Interviewer: What surface of the target does the binder cover?

Designer: A patch of two helical stretches and nearby loops on an Acinetobacter transcriptional regulator, the AbiEi antitoxin of a type IV toxin-antitoxin system. The binder is a nanobody.

Interviewer: Here is the target sequence: MLNIAKAVQERVKEFHLGHVFSVDEFKQLGKVEAVYQELHRLNEEGVINRIQHGVYYKPEPNRMLKGRYLSPDVYEVVKVIAEKNGELIQVHGGMAANRLKLSTQVPVMAVFYTSGNSREFSIGGTQVRLLHTKNSKFFQYPFNSRVGMAISALLFLGKESVDLNMVKKLEKTLTSEEWILLYQSSLPAWLHKLLDDQKTKFYF

And the starting nanobody, numbered sequentially rather than by an antibody scheme: EVQLVESGGGLVQAGGSLRLSCAASGSIFSLNVVGWYRQAPGKQRVVVASINPGGDTLYSNSVKGRFTISRDNAKNTVYLQMNSLKPEDTAVYYCWLITPSAEKYWGQGTQVTVSS

Computed backbone of the complex, before any changes:
């Protein structure tokens, strides 16, 4: 006899500390109300923490602050939310530029592009904003991949801000394979031209 | 796991032609950038040509106008037509594939030797 509560408990035991997951982890069990009931019970016990409806994480103790827990990884939470909703996502250009060392500005909040609706929420004290875009160029590559972030950063900074020195910095940051992916991507004409002027890794 | 198998290499006189083929095993060839690198003796491996899922091609300047890359997604195969071969084209040619996640895969390589 299938016991939904036991199945959920056993699966959660297998998760590493800090693991972010959604109710979809258990959809093959078929009894969604029973799954939610057990997830609620595990949340009351502190075995898991609820981030938002249908999204949870397995808390990881803070090794430096006894009795406290690490906040969930914002990038993992956003990834799980997007998967649950069937949304495409990418790191917003400002954050991407910082992460690729093209900009020294430190973002105040976490911002991401989405194919879904724009919205805001908080994750462990971090304000998160999802911004809708129709521009499919932002979604050519996996979320948080270096090539995906490169496109996001370059499109955000735009024609007037992207120069040859910035492209040189990016070329040094990316592997030759990542550079080939970038160069072969669907990009605006101004960006392709600029990359053509700086084709050091593809040219010998 | 993706496996790549090259064929079509060999010995050819300068000015001649060869056609390289690379068959990919695995499920999602059509989503990947595929292409050719070559490695001459004592040199590092350098890109020759690549083709993206949409059919856009890139060539190194040393082969542009002489080599043509193409793909057949139904056969999971990428081709390199090499014309007007020069002794400088002598190298081991490697098929390569890069996923949208930037995971790279290499073939075993096929020797191309262009003699005088």
């Amino acid at each position: 006899m299938l016991n939904i509560a036991k199945a959920v408990q056993e699966r959660v035991k297998e998760f590493h500390l800090g693991h972010v997951f959604s109710v979809d982890e258990f959809k093959q069990l078929g009894k969604v109300e029973a799954v939610y009931q057990e997830l609620h019970r595990l949340n009351e016990e502190g075995v898991i923490n609820r981030i938002q409806h249908g999204v949870y994480y397995k808390p990881e103790p803070n090794r430096m602050l006894k009795g406290r827990y690490l906040s969930p990884d914002v990038y993992e939470v956003v990834k799980v939310i997007a998967e649950k909703n069937g949304e495409l996502i990418q790191v917003h250009g400002g954050m991407a530029a910082n992460r690729l060392k093209l900009s020294t500005q430190v973002p105040v909040m976490a911002v991401f592009y989405t194919s879904g609706n724009s919205r805001e929420f908080s994750i462990g004290g971090t304000q998160v904003r999802l911004l809708h875009t129709k521009n499919s160029k932002f979604f050519q590559y996996p979320f948080n991949s270096r090539v995906g972030m490169a496109i996001s950063a370059l499109l955000f900074l735009g024609k007037e801000s992207v120069d040859l020195n910035m492209v040189k910095k990016l070329e040094k940051t990316l592997t030759s394979e990542e550079w080939i992916l970038l160069y072969q991507s669907s990009l605006p004409a101004w960006l392709h031209k600029l990359l053509d002027d700086q084709k050091t890794k593809f040219y010998f | 796991e993706v496996q790549l198998v090259e064929s079509g290499g060999g010995l050819v006189q300068a000015g001649g032609s060869l056609r390289l083929s690379c068959a990919a095993s695995g499920s999602i060839f059509s989503l990947n950038v595929v292409g050719w690198y070559r490695q001459a003796p004592g040199k590092q491996r350098v890109v020759v040509a690549s083709i993206n899922p949409g059919g856009d091609t890139l060539y190194s300047n040393s082969v542009k106008g002489r080599f043509t890359i193409s793909r057949d997604n139904a056969k999971n195969t990428v081709y390199l037509q090499m014309n007007s071969l020069k002794p400088e084209d002598t190298a081991v040619y490697y098929c390569w594939l890069i996923t949208p996640s930037a995971e790279k895969y290499w073939g075993q390589g096929t020797q191309v030797t262009v003699s005088s």

Where do the statements about binding come from?

Designer: Every structure and every verdict on binding is computed, not measured.

Interviewer: What does the nanobody mutation S50D do?

Designer: S50, in CDR2, hydrogen-bonds to target Q184. The predicted effect is positive, making this mutant the best design so far. Aspartate keeps that bond and adds one to target Y203, probably because its two oxygens can accept bonds from separate partners. Binder V33, V47 and N52 also gain contacts with this pair.

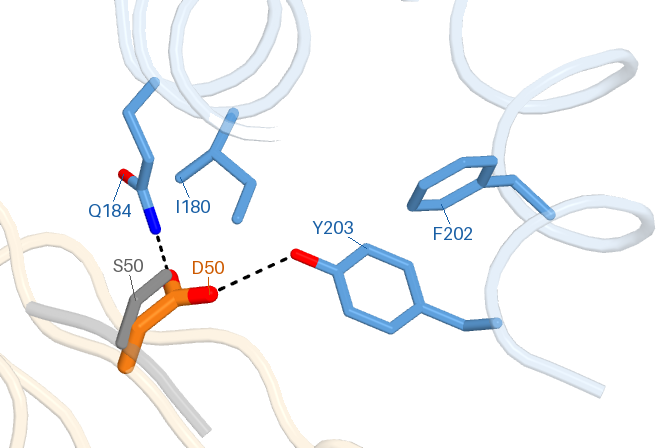
S50D near target Q184 and Y203, with the old side chain gray, the new one orange and target residues blue. Throughout, dashed lines are the polar contacts of just the one model drawn; the description keeps to bonds found in a majority of the models.

Interviewer: What about adding K104M?

Designer: K104, in CDR3, lies against target E177 and forms a salt bridge with it. The mutant comes out far behind in the prediction, with no reliable binding position. Losing the charge pair may contribute in this design, though that is only an inference.

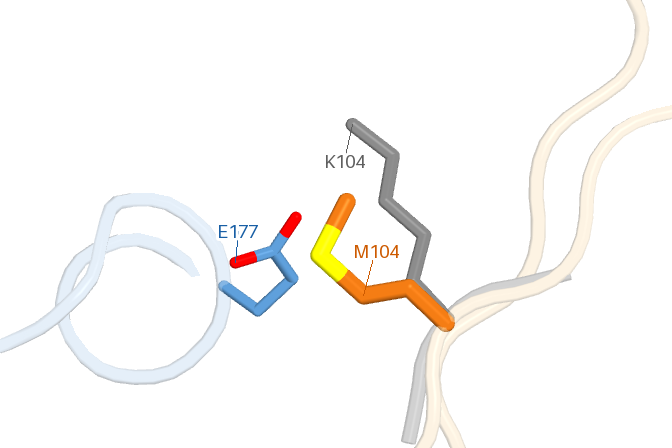
K104M overlaid on the earlier design's pose, beside target E177.

Interviewer: And I98F?

Designer: I98, also in CDR3, rests on target E177, I180 and L181. Phenylalanine is predicted to be strongly deleterious. No convincing complex emerges, perhaps because the rigid ring fits this helix less well than isoleucine does.

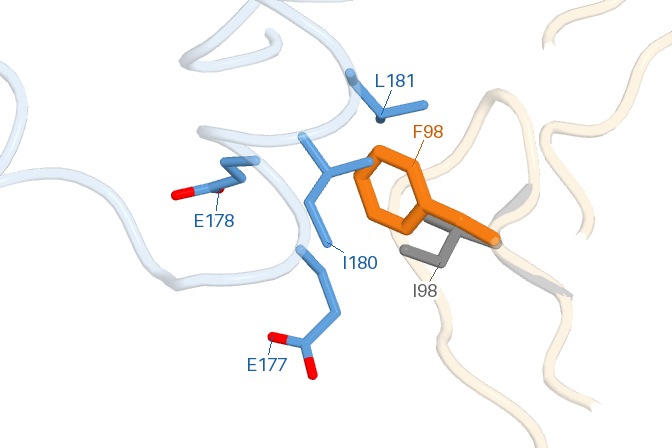
I98F overlaid on the earlier pose, near target E177, I180 and L181.

Interviewer: How does D50F fare?

Designer: D50 hydrogen-bonds to target Q184 and Y203. This mutant badly underperforms in silico, and its placement is uncertain. A phenyl ring can make neither bond and is probably too bulky as well.

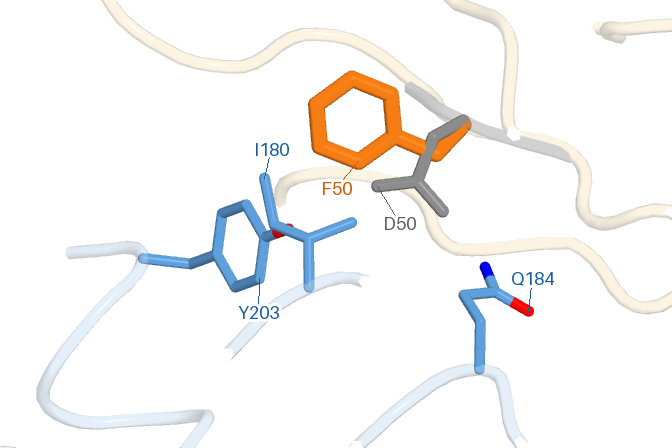
D50F placed on the earlier pose, with target I180, Q184 and Y203.

Interviewer: What happens with N52Y?

Designer: N52, in CDR2, sits against target Q184 and hydrogen-bonds to both its backbone and its side chain. The mutant is a far poorer predicted binder, without a dependable pose. Tyrosine presumably cannot reproduce the small amide's bonding geometry.

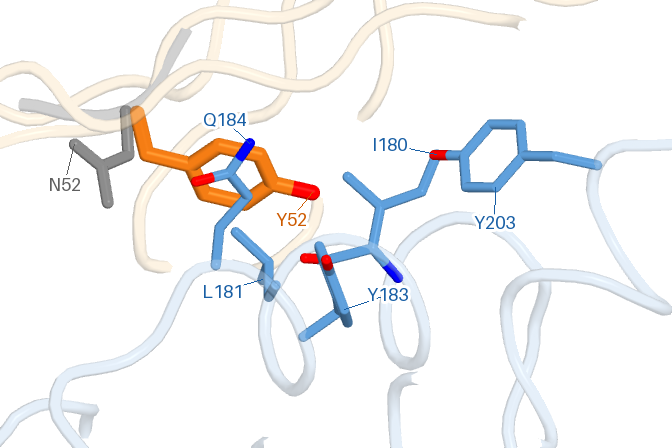
N52Y overlaid on the earlier pose, near target L181, Y183 and Q184.

Interviewer: And A102Q, in CDR3?

Designer: A102 only grazes target E177, E178 and L181. The predicted effect is strongly negative. There is no trustworthy complex to inspect, but the longer side chain may lack room beside the helix.

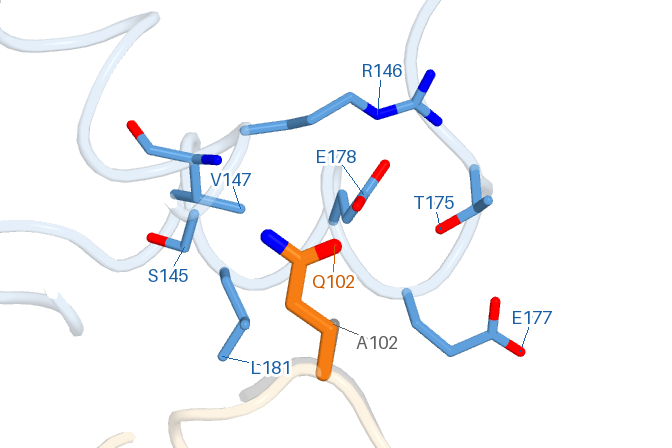
A102Q placed on the earlier pose, near target E177, E178 and L181.

Interviewer: What does T57L do?

Designer: T57, in CDR2, has no consistent contact with the target. The mutant falls far behind in the prediction and finds no clear docking position. The contacts don't explain this.

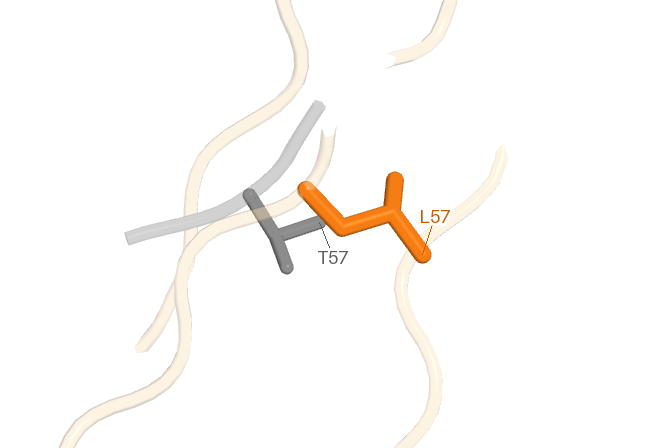
T57L, with no target residue near enough to draw.

Interviewer: What about A102P?

Designer: It replaces the same alanine at the edge of target E177, E178 and L181. Proline is predicted to be highly deleterious, leaving the binding mode unresolved. It restricts the backbone where glutamine adds bulk, so this position may need to be both small and unconstrained.

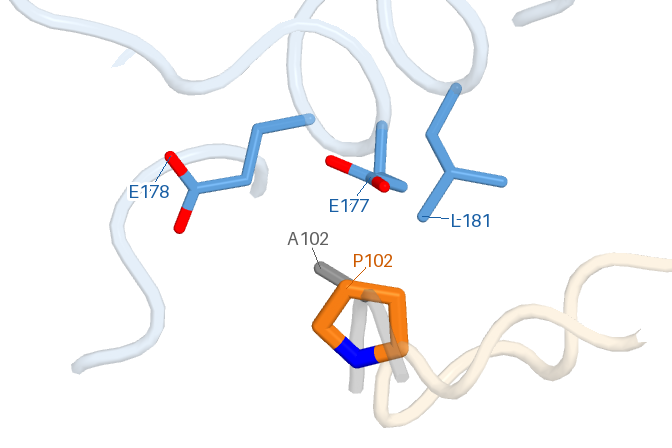
A102P beside target E177, E178 and L181.

Interviewer: And N52T?

Designer: N52 holds target Q184 by backbone and side chain. The mutant underperforms by a wide margin in silico, with no credible pose. Since a small polar residue fares as poorly as a large aromatic one, the amide's particular reach and bonding pattern probably matter.

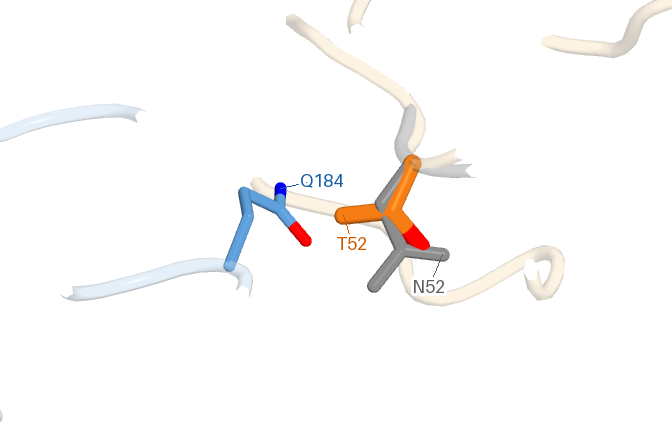
N52T overlaid on the earlier pose, beside target Q184.

Interviewer: How about D56N?

Designer: D56, in CDR2, just brushes target Q184. The mutant comes out ahead in the prediction, so S50D/D56N becomes the best design so far. N56 hydrogen-bonds to Q184. Asparagine has nearly the same shape but can donate as well as accept, and removing a negative charge near binder D50 may also help.

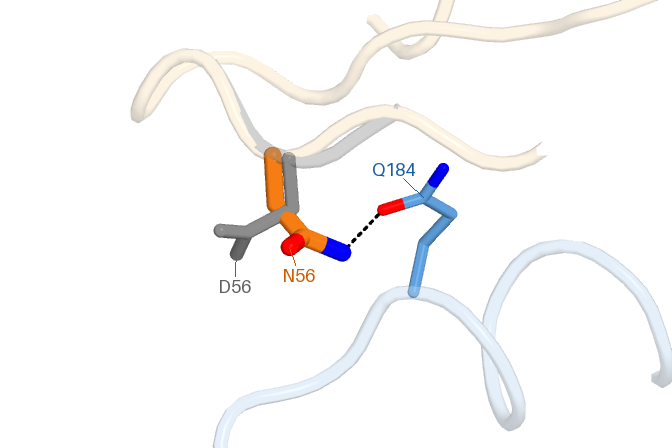
D56N beside target Q184.

Interviewer: What does I98F do on this background?

Designer: I98 still lies across target E177, I180 and L181. The mutant is again a much poorer predicted binder and cannot be placed reliably. The same result on two backgrounds supports the idea that the ring does not fit.

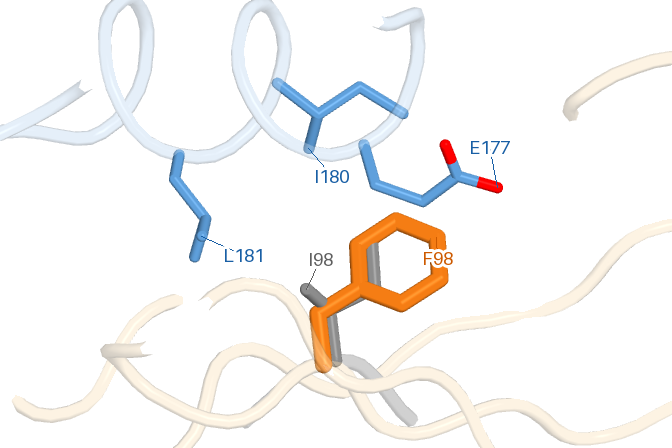
I98F near target E177, I180 and L181.

Interviewer: And S101T?

Designer: S101, in CDR3, makes glancing contact with target P142, in a loop. The predicted effect is negative. Threonine touches P142 just as lightly, so the contacts offer no explanation.

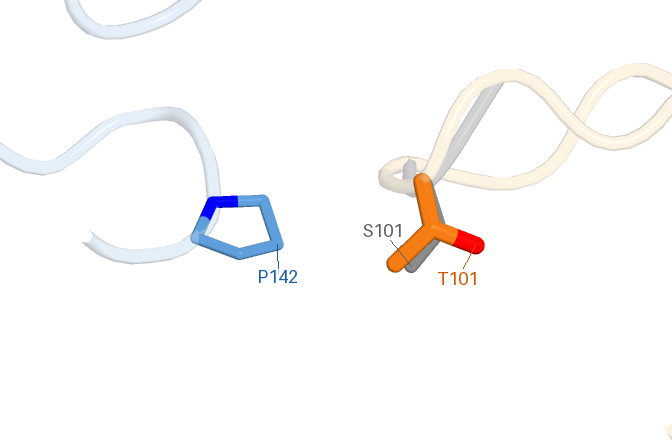
S101T beside target P142.

Interviewer: What happens with K104H?

Designer: K104 still leans on target E177 and pairs with its charge. Histidine is predicted to be strongly deleterious, and no well-defined complex results. Shorter, stiffer and mostly uncharged, it may preserve neither the salt bridge nor the packing.

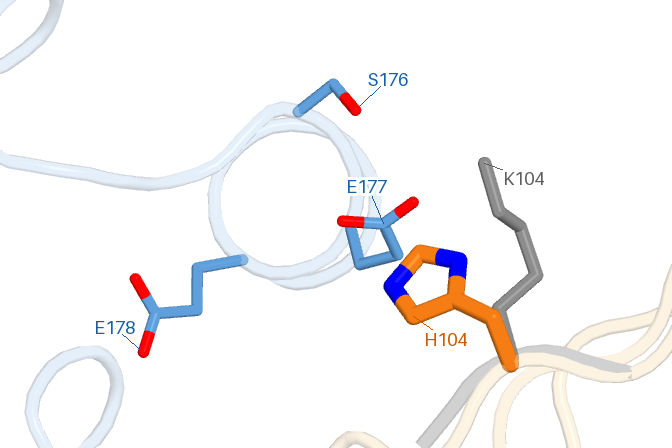
K104H placed on the earlier pose, near target S176, E177 and E178.

Interviewer: And D50V?

Designer: D50 bonds to target Q184 and Y203, and here also rests against Y203. The mutant lands far behind in the prediction. Valine only skims target I180 and Q184. Binder W96 gains contact with target E177, and binder P100 with target Y141, but binder V33 loses target Q184 and binder I98 loses target I180. As with phenylalanine, the likely cost is the missing hydrogen bonds.

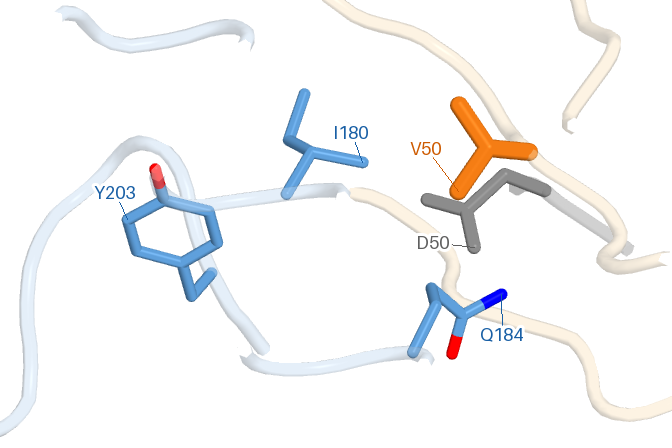
D50V near target I180, Q184 and Y203.

Interviewer: What does K104M do on this background?

Designer: The lysine has the same packing and salt bridge with target E177. This time the mutant outperforms in silico, and S50D/D56N/K104M is the best design so far. Methionine stays against E177, and binder D50 gains a backbone hydrogen bond with target Q184. A long, flexible side chain, which histidine lacks, seems sufficient here. Only D56N separates this from the earlier K104M mutant, so perhaps a better anchored CDR2 makes the salt bridge dispensable.

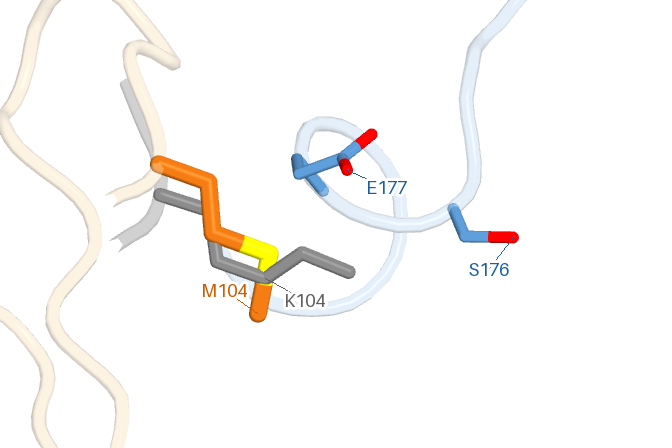
K104M beside target S176 and E177.

Interviewer: How does S101A fare?

Designer: S101 remains at the fringe of target P142. The mutant is a poorer predicted binder, though alanine keeps that faint contact. The contacts again give no reason, but serine may suit the loop's shape better than either replacement.

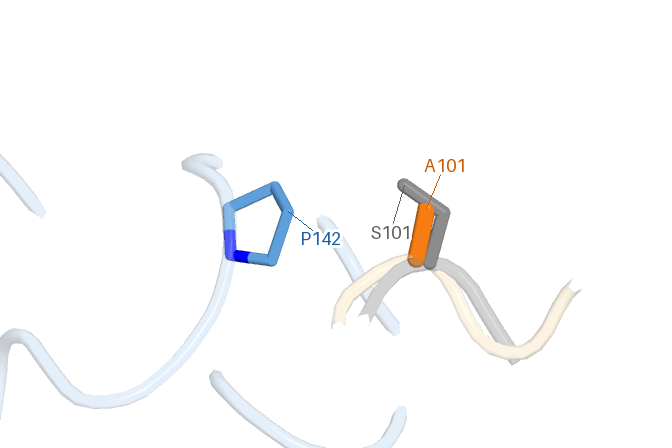
S101A beside target P142.

Interviewer: And T57L in this design?

Designer: T57 now lightly touches target Q184. The predicted effect is strongly negative. Leucine makes no lasting target contact, and binder D50 loses its backbone bond with Q184. Both T57L results suggest that threonine works indirectly, perhaps by supporting the shape of CDR2.

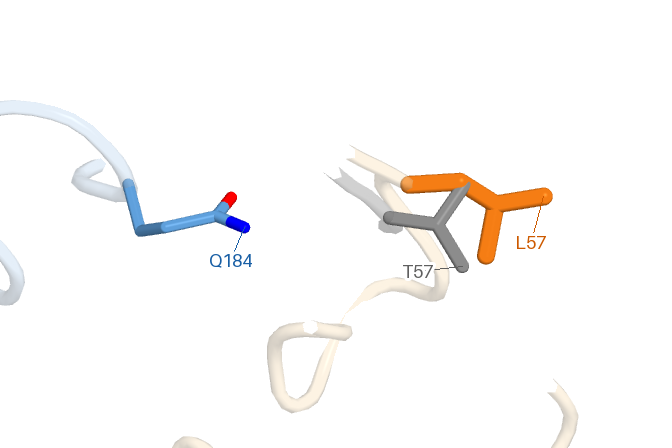
T57L near target Q184.

Interviewer: Which design is best overall?

Designer: S50D/D56N/K104M, a far better predicted binder than the starting nanobody, with a confidently modelled interface. Its sequence is: EVQLVESGGGLVQAGGSLRLSCAASGSIFSLNVVGWYRQAPGKQRVVVADINPGGNTLYSNSVKGRFTISRDNAKNTVYLQMNSLKPEDTAVYYCWLITPSAEMYWGQGTQVTVSS

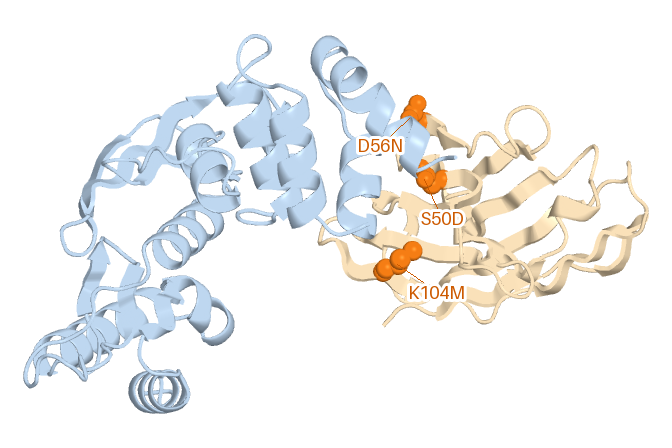
The final complex, target pale blue and binder pale orange, with the S50D/D56N/K104M side chains as orange spheres.

Interviewer: So what does this target want from a binder?

Designer: The predictions favor short, polar side chains around target Q184: aspartate at binder position 50, which also bonds to target Y203, and asparagines at 52 and 56. Hydrophobic packing surrounds them, with binder V33, W96 and I98 covering target I180 and L181, and binder V47 and L58 meeting the aromatic group of target Y183, F202 and Y203. Of those five binder positions, only 98 is probed by mutation. Against target E177, binder position 104 needs a long, flexible side chain, with methionine favored over lysine only once N56 is present.

On the binder, the predictions argue against hydrophobic residues at 50, replacing the amide at 52, phenylalanine at 98 and histidine at 104. They also favor keeping T57, S101 and A102, where even a side chain with little target contact is costly to replace.